A minibinder against a cysteine-rich small domain from Eubacteriales

The binder covers a broad surface of a cysteine-rich small domain-containing protein from Eubacteriales, spanning loops rich in cysteines and aromatic residues and the face of the C-terminal helix. The 87-residue binder meets it mainly with helices 1 and 4, with some help from helix 2. All structures and changes in binding described here are computed predictions, not experimental observations.

Target sequence: MEKPYWEGKEYSYFSHKNCEYFPCHKGADPENFNCLFCYCPLYALGDKCGGNFRFTESGIKDCTECKLPHRRENFGYVTGKYSELAEIVRKQREK

Starting binder: GLPSNKEMRMMFIGINLLTMALELKMQEPELSNEFYRVYDALFEEGDYDKAFERMEKMLKKAKSKELRKHFKKHYKRLKSNFYAVAQ

Predicted complex (target, then binder):
Amino acid sequence: MEKPYWEGKEYSYFSHKNCEYFPCHKGADPENFNCLFCYCPLYALGDKCGGNFRFTESGIKDCTECKLPHRRENFGYVTGKYSELAEIVRKQREK
Amino acid sequence: GLPSNKEMRMMFIGINLLTMALELKMQEPELSNEFYRVYDALFEEGDYDKAFERMEKMLKKAKSKELRKHFKKHYKRLKSNFYAVAQ
Repeated sequence: MEKPYWEGKEYSYFSHKNCEYFPCHKGADPENFNCLFCYCPLYALGDKCGGNFRFTESGIKDCTECKLPHRRENFGYVTGKYSELAEIVRKQREK
Repeated sequence: GLPSNKEMRMMFIGINLLTMALELKMQEPELSNEFYRVYDALFEEGDYDKAFERMEKMLKKAKSKELRKHFKKHYKRLKSNFYAVAQ
């Protein structure tokens, strides 16, 4: 039997049920709502994030409908993209 | 020595804060110094209170009303989640 990537990693989940806006995505399951990625770190990946997004007319990425970072089972997907985030930051520092 | 669950959760939220500052810098390159001050607080100084203070200054300096509106509610939630974890 295979364990999910997040199982046994107590730090992988934090649900802030006392948050004024909880759950802050319409239709989200309050019993599977991870707040660790409140403001999803994959935002900076633009259209490469693998989430559910759109761009506004002014070019701002809108993730209002995206629940990907908030589902417990997607912890490993989000953290697995951290190397791509680090590359973006490294390129900024080289300037 | 291994990081506690609290320290790990604080680190993940800190990365979210960095990502917010990064996006703002990418949209308004004039804010490059403010971005690096947030970065340094998080990763060189290890001082989360200072990181949030510097992010707030960065948001106040942003010229675009649309960007400030976009980030204001996200920032409020992120900060609230951080200090709830840090308790």

Substitutions are always in the binder. Each mutant is made from, and compared with, the best design so far, initially the starting binder. Because substitutions come in groups, their individual effects can only be inferred.

Met8Ala/Lys25Tyr/Leu67Asp leaves predicted affinity about the same and is not kept. Alanine still touches target Tyr11, and tyrosine rests against target Gln92 where lysine made a hydrogen bond. Asp67 loses leucine's contact with target Ile60, and the binder's Glu66 and His70 also leave that patch, suggesting that it contributes little.

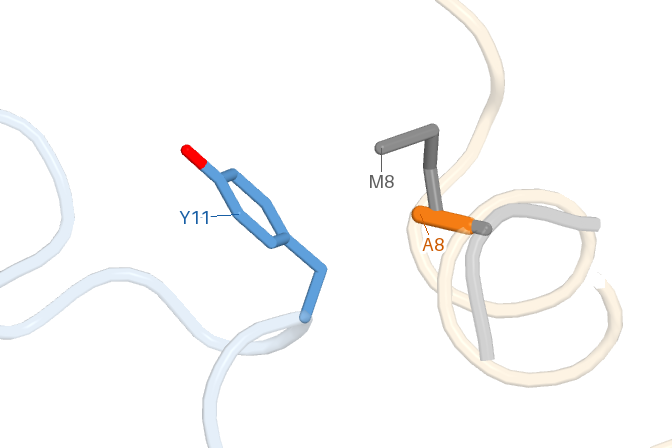
Met8Ala beside target Tyr11, with the old side chain gray, the new one orange and target residues blue. In every panel, a dashed line is a polar contact in that particular model; a bond that most other predictions lack is treated as absent in the text.

With Met8Pro/Leu22Ile/Phe71Tyr, the modelled interaction gets stronger, and this becomes the best design so far. Positions 8 and 71 keep their partners, target Tyr11 and Tyr39, while residue 22 shifts from target Ile88 to Val89 and Gln92. The binder's Asn16 and Glu23 add hydrogen bonds to the target backbone at Tyr39 and Ala44, respectively, so helix 1 may sit more snugly.

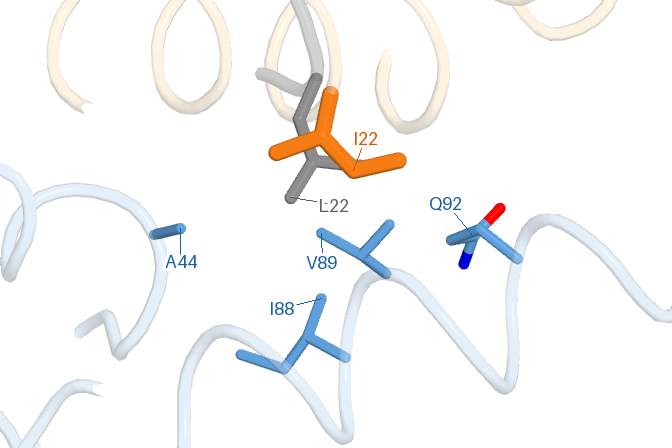
Leu22Ile with target Ala44, Ile88, Val89 and Gln92.

Glu23Gln/Glu66Gln/Asn81His is expected to reduce affinity and is dropped. Gln23 still touches target Tyr43 but lacks glutamate's hydrogen bonds to target Tyr39 and Ala44, and Gln66 lets go of target Ser58 and Ile60. His81 keeps the hydrogen bond to target His16 and reaches more of the cysteine-rich loops, apparently without making up for losses elsewhere.

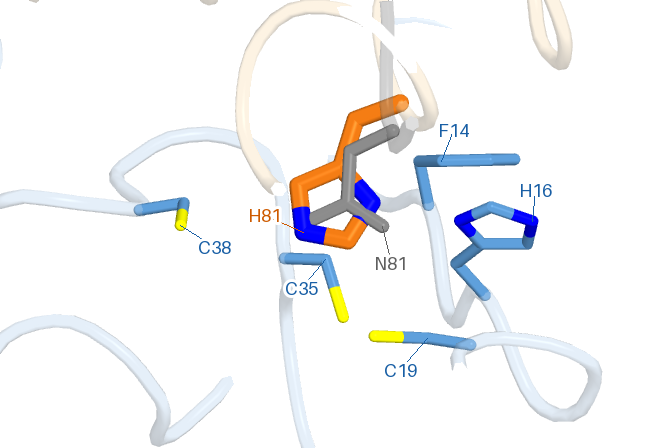
Asn81His among target Phe14, His16, Cys19, Cys35 and Cys38.

Tyr39Glu/Glu66Phe/Arg77Thr gives a predicted loss and is set aside. Glu39 forms a salt bridge with target Arg93 but gives up the ring's contact with target Val89. Phe66 stays against target Ile60 but cannot hydrogen-bond to Ser58, and the short Thr77 touches target Cys38 in place of Tyr21 and Cys24. A new salt bridge does not guarantee a gain.

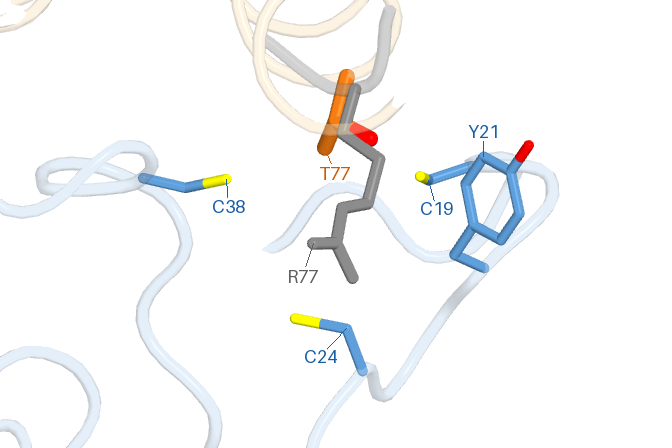
Arg77Thr near target Cys19, Tyr21, Cys24 and Cys38.

For Leu18Asn/Tyr36Leu/Tyr39Arg, the modelled interaction gets much weaker. Asn18 only grazes target Val89, and Leu36 loses tyrosine's hydrogen bonds to the backbone of target Gln92 and Arg93. Arg39 puts a positive charge beside target Arg93, so repulsion probably compounds the lost contacts. The mutant is discarded.

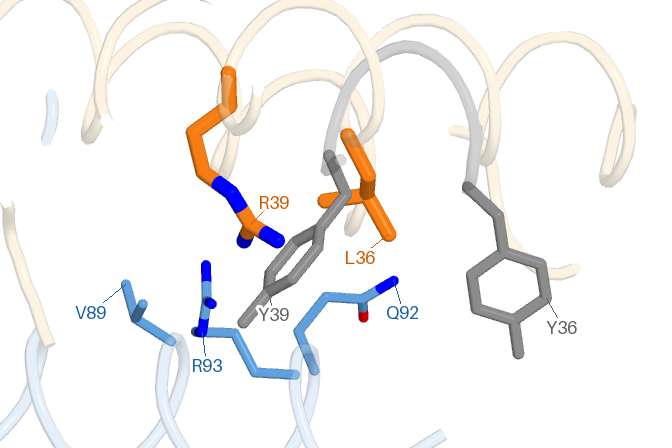
Tyr36Leu/Tyr39Arg with target Val89, Gln92 and Arg93, the old binder laid onto the new pose.

Asn16Arg/Glu23Met/Glu66Asp brings a large predicted loss and is not kept. Arg16 reaches target Pro41 and Tyr82 but gives up asparagine's hydrogen bond to the Leu36 backbone and its contact with Phe37; it may be too long for this site. Met23 cannot make glutamate's hydrogen bonds, and Asp66 holds target Ser58 but not Ile60.

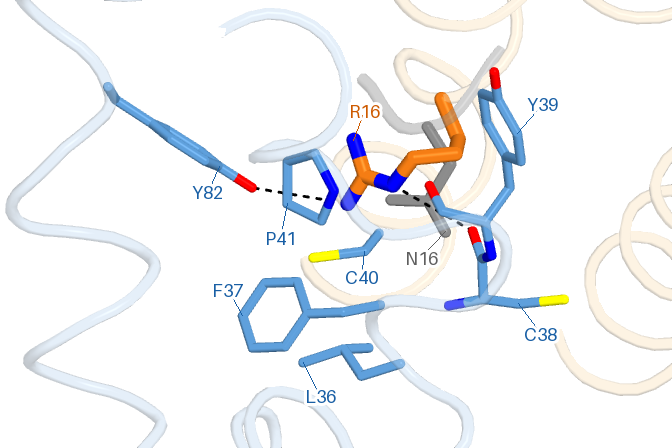
Asn16Arg beside the target segment from Leu36 to Pro41, and Tyr82.

Ile15Phe/Lys25Asn/Ala84Met is expected to reduce affinity sharply and is dropped. The original residues meet target Tyr82, Gln92 and the Phe14/His16 pair, respectively. The mutant cannot be placed reliably on the target, so crowding by the larger side chains at 15 and 84 is only a guess.

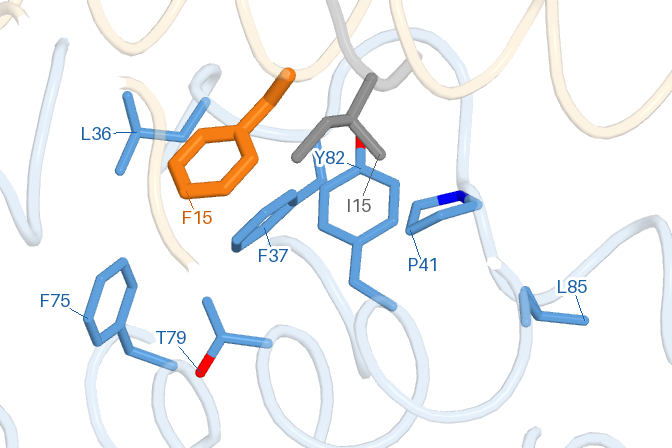
Ile15Phe with target Leu36, Phe37, Pro41, Phe75, Thr79, Tyr82 and Leu85.

Ile13Leu/Ile15Val/Arg77Tyr makes the modelled interaction far weaker and is set aside. Leu13 and Val15 still touch target Leu36 and Tyr82, and Tyr77 keeps target Tyr21 while losing Cys24. The binder's Asn16 loses its hydrogen bond to the target Tyr39 backbone, but these modest changes do not explain so large a drop.

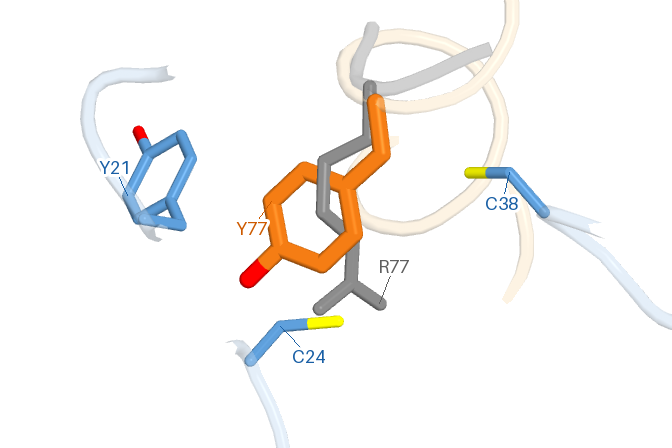
Arg77Tyr near target Tyr21, Cys24 and Cys38.

Predicted affinity is essentially unchanged by Ile13Leu/Leu18Ala/Leu67Ile, which is not adopted. Leu13 again touches target Leu36, while Ala18 and Ile67 lose their contacts with target Val89 and Ile60, which appear dispensable. Since Ile13Leu is tolerated here, the previous loss more likely comes from Ile15Val, Arg77Tyr or both.

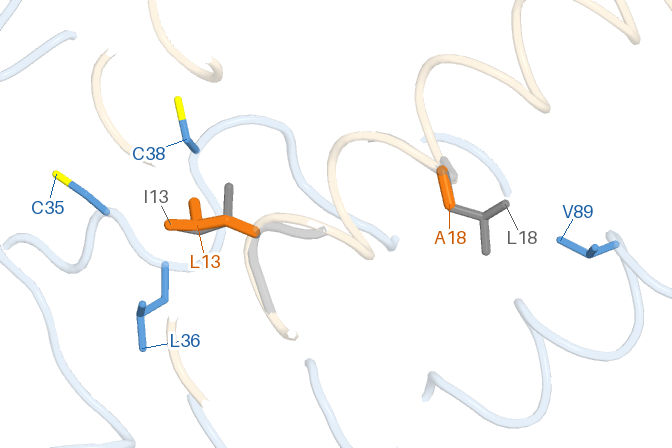
Ile13Leu/Leu18Ala with target Cys35, Leu36, Cys38 and Val89.

Met26Ile/Glu66Phe/Ser80Asn produces a large predicted loss and is discarded. Before the change, Met26 lies against target Ile88 and Gln92, Glu66 meets target Ser58 and Ile60, and Ser80 only brushes target His16. No dependable bound arrangement emerges for the mutant, leaving the cause open.

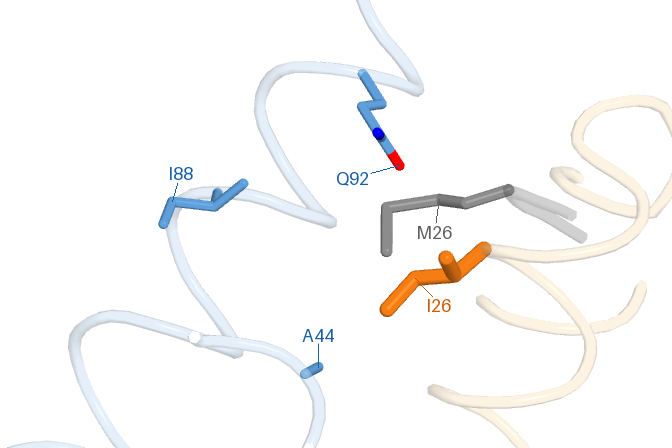
Met26Ile beside target Ala44, Ile88 and Gln92.

With Phe12Met/Ile15Glu/Ala84Ile, the modelled interaction gets weaker, and the mutant is dropped. Phe12 fills a pocket lined by target Leu36, Phe37, Phe75, Thr79 and Tyr82, and methionine no longer reaches Thr79 or Tyr82. The charged Glu15 makes little contact with target Tyr82, while Ile84 keeps alanine's partners. The binder's Asn16 also loses hydrogen bonds to the target backbone, suggesting that this whole stretch loosens.

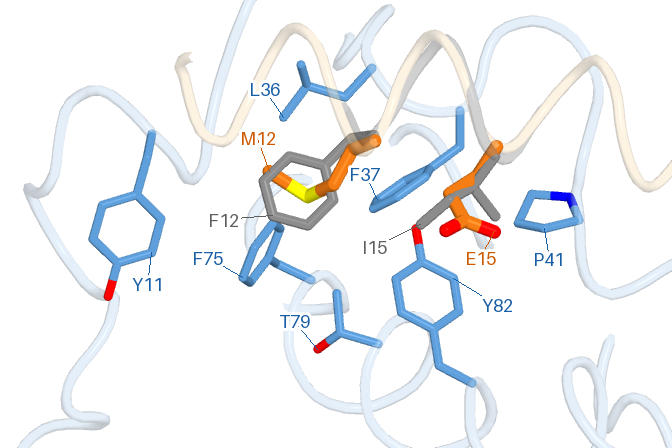
Phe12Met/Ile15Glu with target Tyr11, Leu36, Phe37, Pro41, Phe75, Thr79 and Tyr82.

Arg9Ala/Met20Glu/Phe35Leu is expected to reduce affinity greatly and is not kept. Arg9 normally lies along target Tyr11 and Leu36, Met20 rests on target Tyr39, and Phe35 skims target Val89 and Arg93. Removing or charging those nonpolar surfaces could be costly, but the mutant's placement is too uncertain to tell.

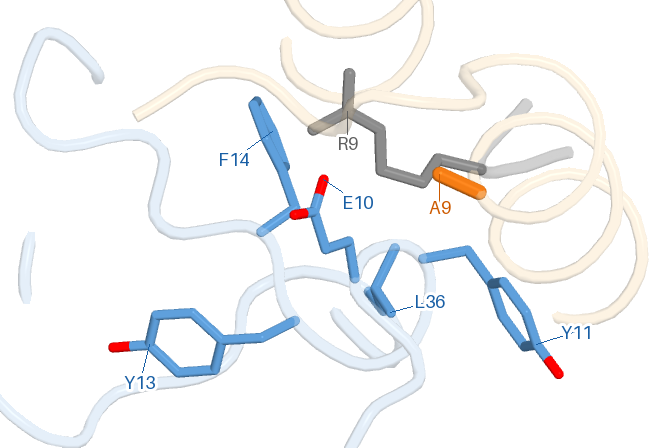
Arg9Ala near target Glu10, Tyr11, Tyr13, Phe14 and Leu36.

The outcome for Leu18Tyr/Met20Phe/His74Arg is a predicted loss, so it is set aside. Tyr18 still meets target Val89, and Phe20 and Arg74 still meet target Tyr39. However, the binder's Thr19 loses contact with that tyrosine and Asn16 loses a hydrogen bond to its backbone, so the bulkier residues may displace their neighbors.

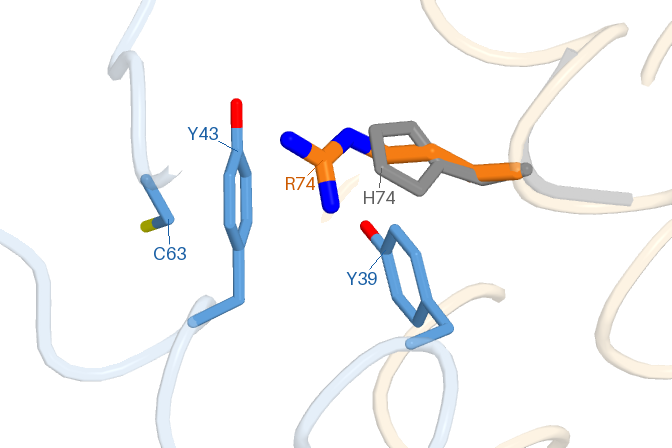
His74Arg beside target Tyr39, Tyr43 and Cys63.

Pro8Met/Ile22Leu/Tyr36Asp is expected to enhance affinity and becomes the best design so far. Positions 8 and 22 return to their starting residues: Met8 stays on target Tyr11, and Leu22 adds target Ala44 and Ile88 to isoleucine's contacts. Asp36 trades tyrosine's backbone hydrogen bonds for a salt bridge with target Arg93, and the binder's Asp40 forms one too. Acidic residues seem to suit this arginine when the binder's Tyr39 stays in place.

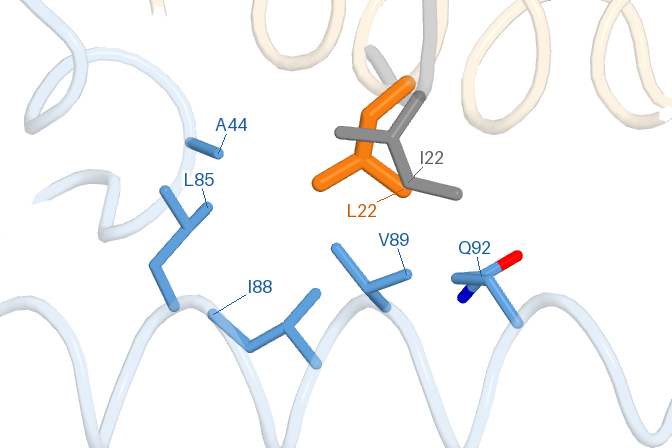
Ile22Leu among target Ala44, Leu85, Ile88, Val89 and Gln92.

Lys25Ser/His74Lys/Arg77Lys makes no clear difference to the modelled interaction and is not adopted. Serine still hydrogen-bonds to target Gln92, Lys74 lies against target Tyr39, and Lys77 touches target Tyr21 and Cys24. Each replacement appears able to do much the same job as the original.

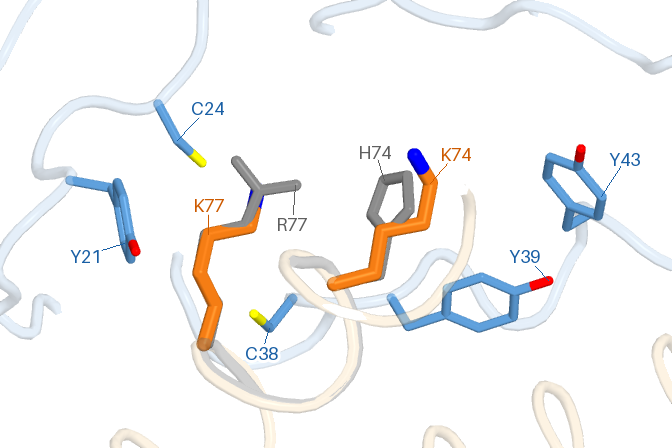
Arg77Lys/His74Lys with target Tyr21, Cys24, Cys38, Tyr39 and Tyr43.

Phe12Ser/Leu67Met/Leu78Tyr leads to a large predicted loss and is discarded. Serine retains only target Leu36, giving up the ring's contacts with Tyr11, Phe75, Thr79 and Tyr82. Met67 still touches target Ile60, and residue 78 remains marginal to the interface. The emptied aromatic pocket is the likeliest cause, consistent with the earlier Phe12Met mutant.

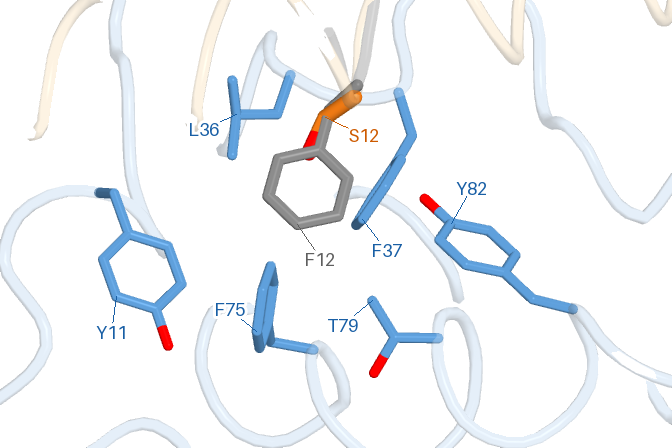
Phe12Ser with target Tyr11, Leu36, Phe37, Phe75, Thr79 and Tyr82.

With Met8Lys/Arg9Lys/Met26Leu, predicted affinity holds about steady, and the best design so far stands. Lys8 still touches target Tyr11. Lys9 exchanges arginine's hydrogen bonds to the target backbone for a salt bridge with Glu10 while staying along Tyr11 and Leu36, plausibly an even trade. Leu26 keeps target Gln92 but loses Ile88.

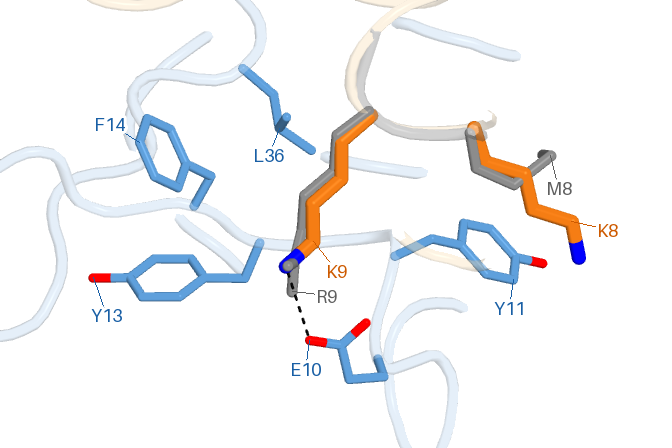
Arg9Lys/Met8Lys near target Glu10, Tyr11, Tyr13, Phe14 and Leu36.

Pro3Leu/Asn16Gln/Tyr71Phe gives a predicted gain and is kept. Position 3 has no lasting contact with the target before or after. Gln16, one methylene longer than asparagine, keeps the hydrogen bond to the target Leu36 backbone, adds bonds to the backbone of Cys38 and Tyr39, and touches Pro41. Phe71 now meets target Tyr43 as well as Tyr39. Glutamine's reach is an attractive explanation, although its effect is not isolated.

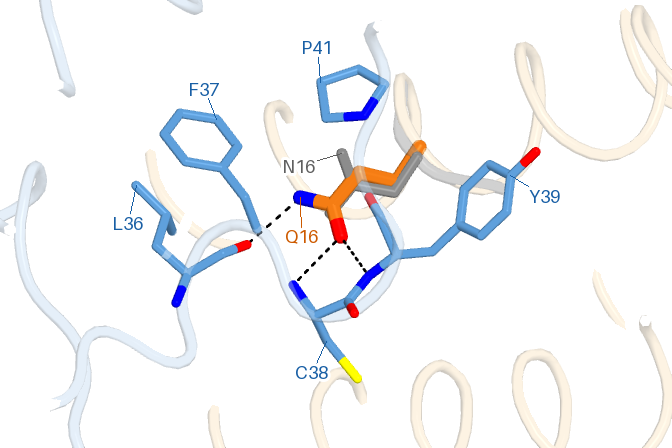
Asn16Gln beside target Leu36, Phe37, Cys38, Tyr39 and Pro41.

This mutant is the best design overall, with a confidently modelled interface and much stronger predicted binding than the starting binder. Since positions 8, 22 and 71 have all reverted, it differs from the start only by Pro3Leu/Asn16Gln/Tyr36Asp.

Final binder: GLLSNKEMRMMFIGIQLLTMALELKMQEPELSNEFDRVYDALFEEGDYDKAFERMEKMLKKAKSKELRKHFKKHYKRLKSNFYAVAQ

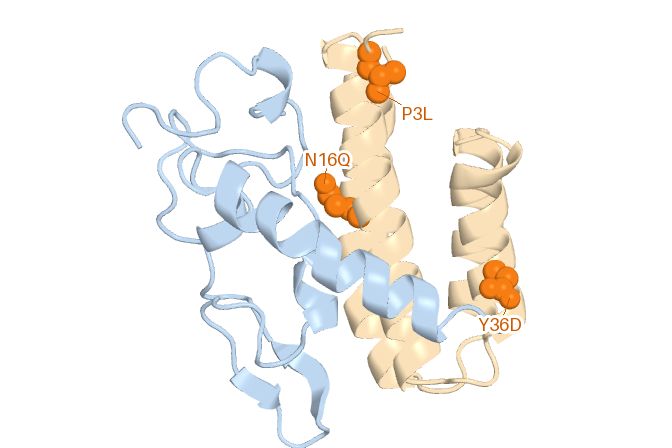
The whole final complex, with the target pale blue, the binder pale orange and side chains that differ from the start as orange spheres.

Against this target, the predictions favor an interface built around binder helix 1. They favor phenylalanine at 12 in the pocket by target Phe75, Thr79 and Tyr82, isoleucine at 15 against target Tyr82, and a neutral amide at 16, glutamine in the best design, to hydrogen-bond with the target backbone from Leu36 to Tyr39. An aliphatic residue such as leucine at 22 suits target Ile88 and Val89, and mutants replacing the binder's Met20 or Glu23 all fare worse.

On helix 2, the predictions favor aspartates at 36 and 40 facing target Arg93, with tyrosine at 39 covering target Val89. On helix 4, they favor an aromatic ring at 71 against target Tyr39, a long basic side chain at 77 by target Tyr21, and a small residue at 84. Positions 8 and 67 accept varied side chains. The things to avoid, judging from grouped substitutions, are a smaller or nonaromatic residue at 12, arginine at 16, added bulk at both 20 and 74 around target Tyr39, and a positive charge beside target Arg93.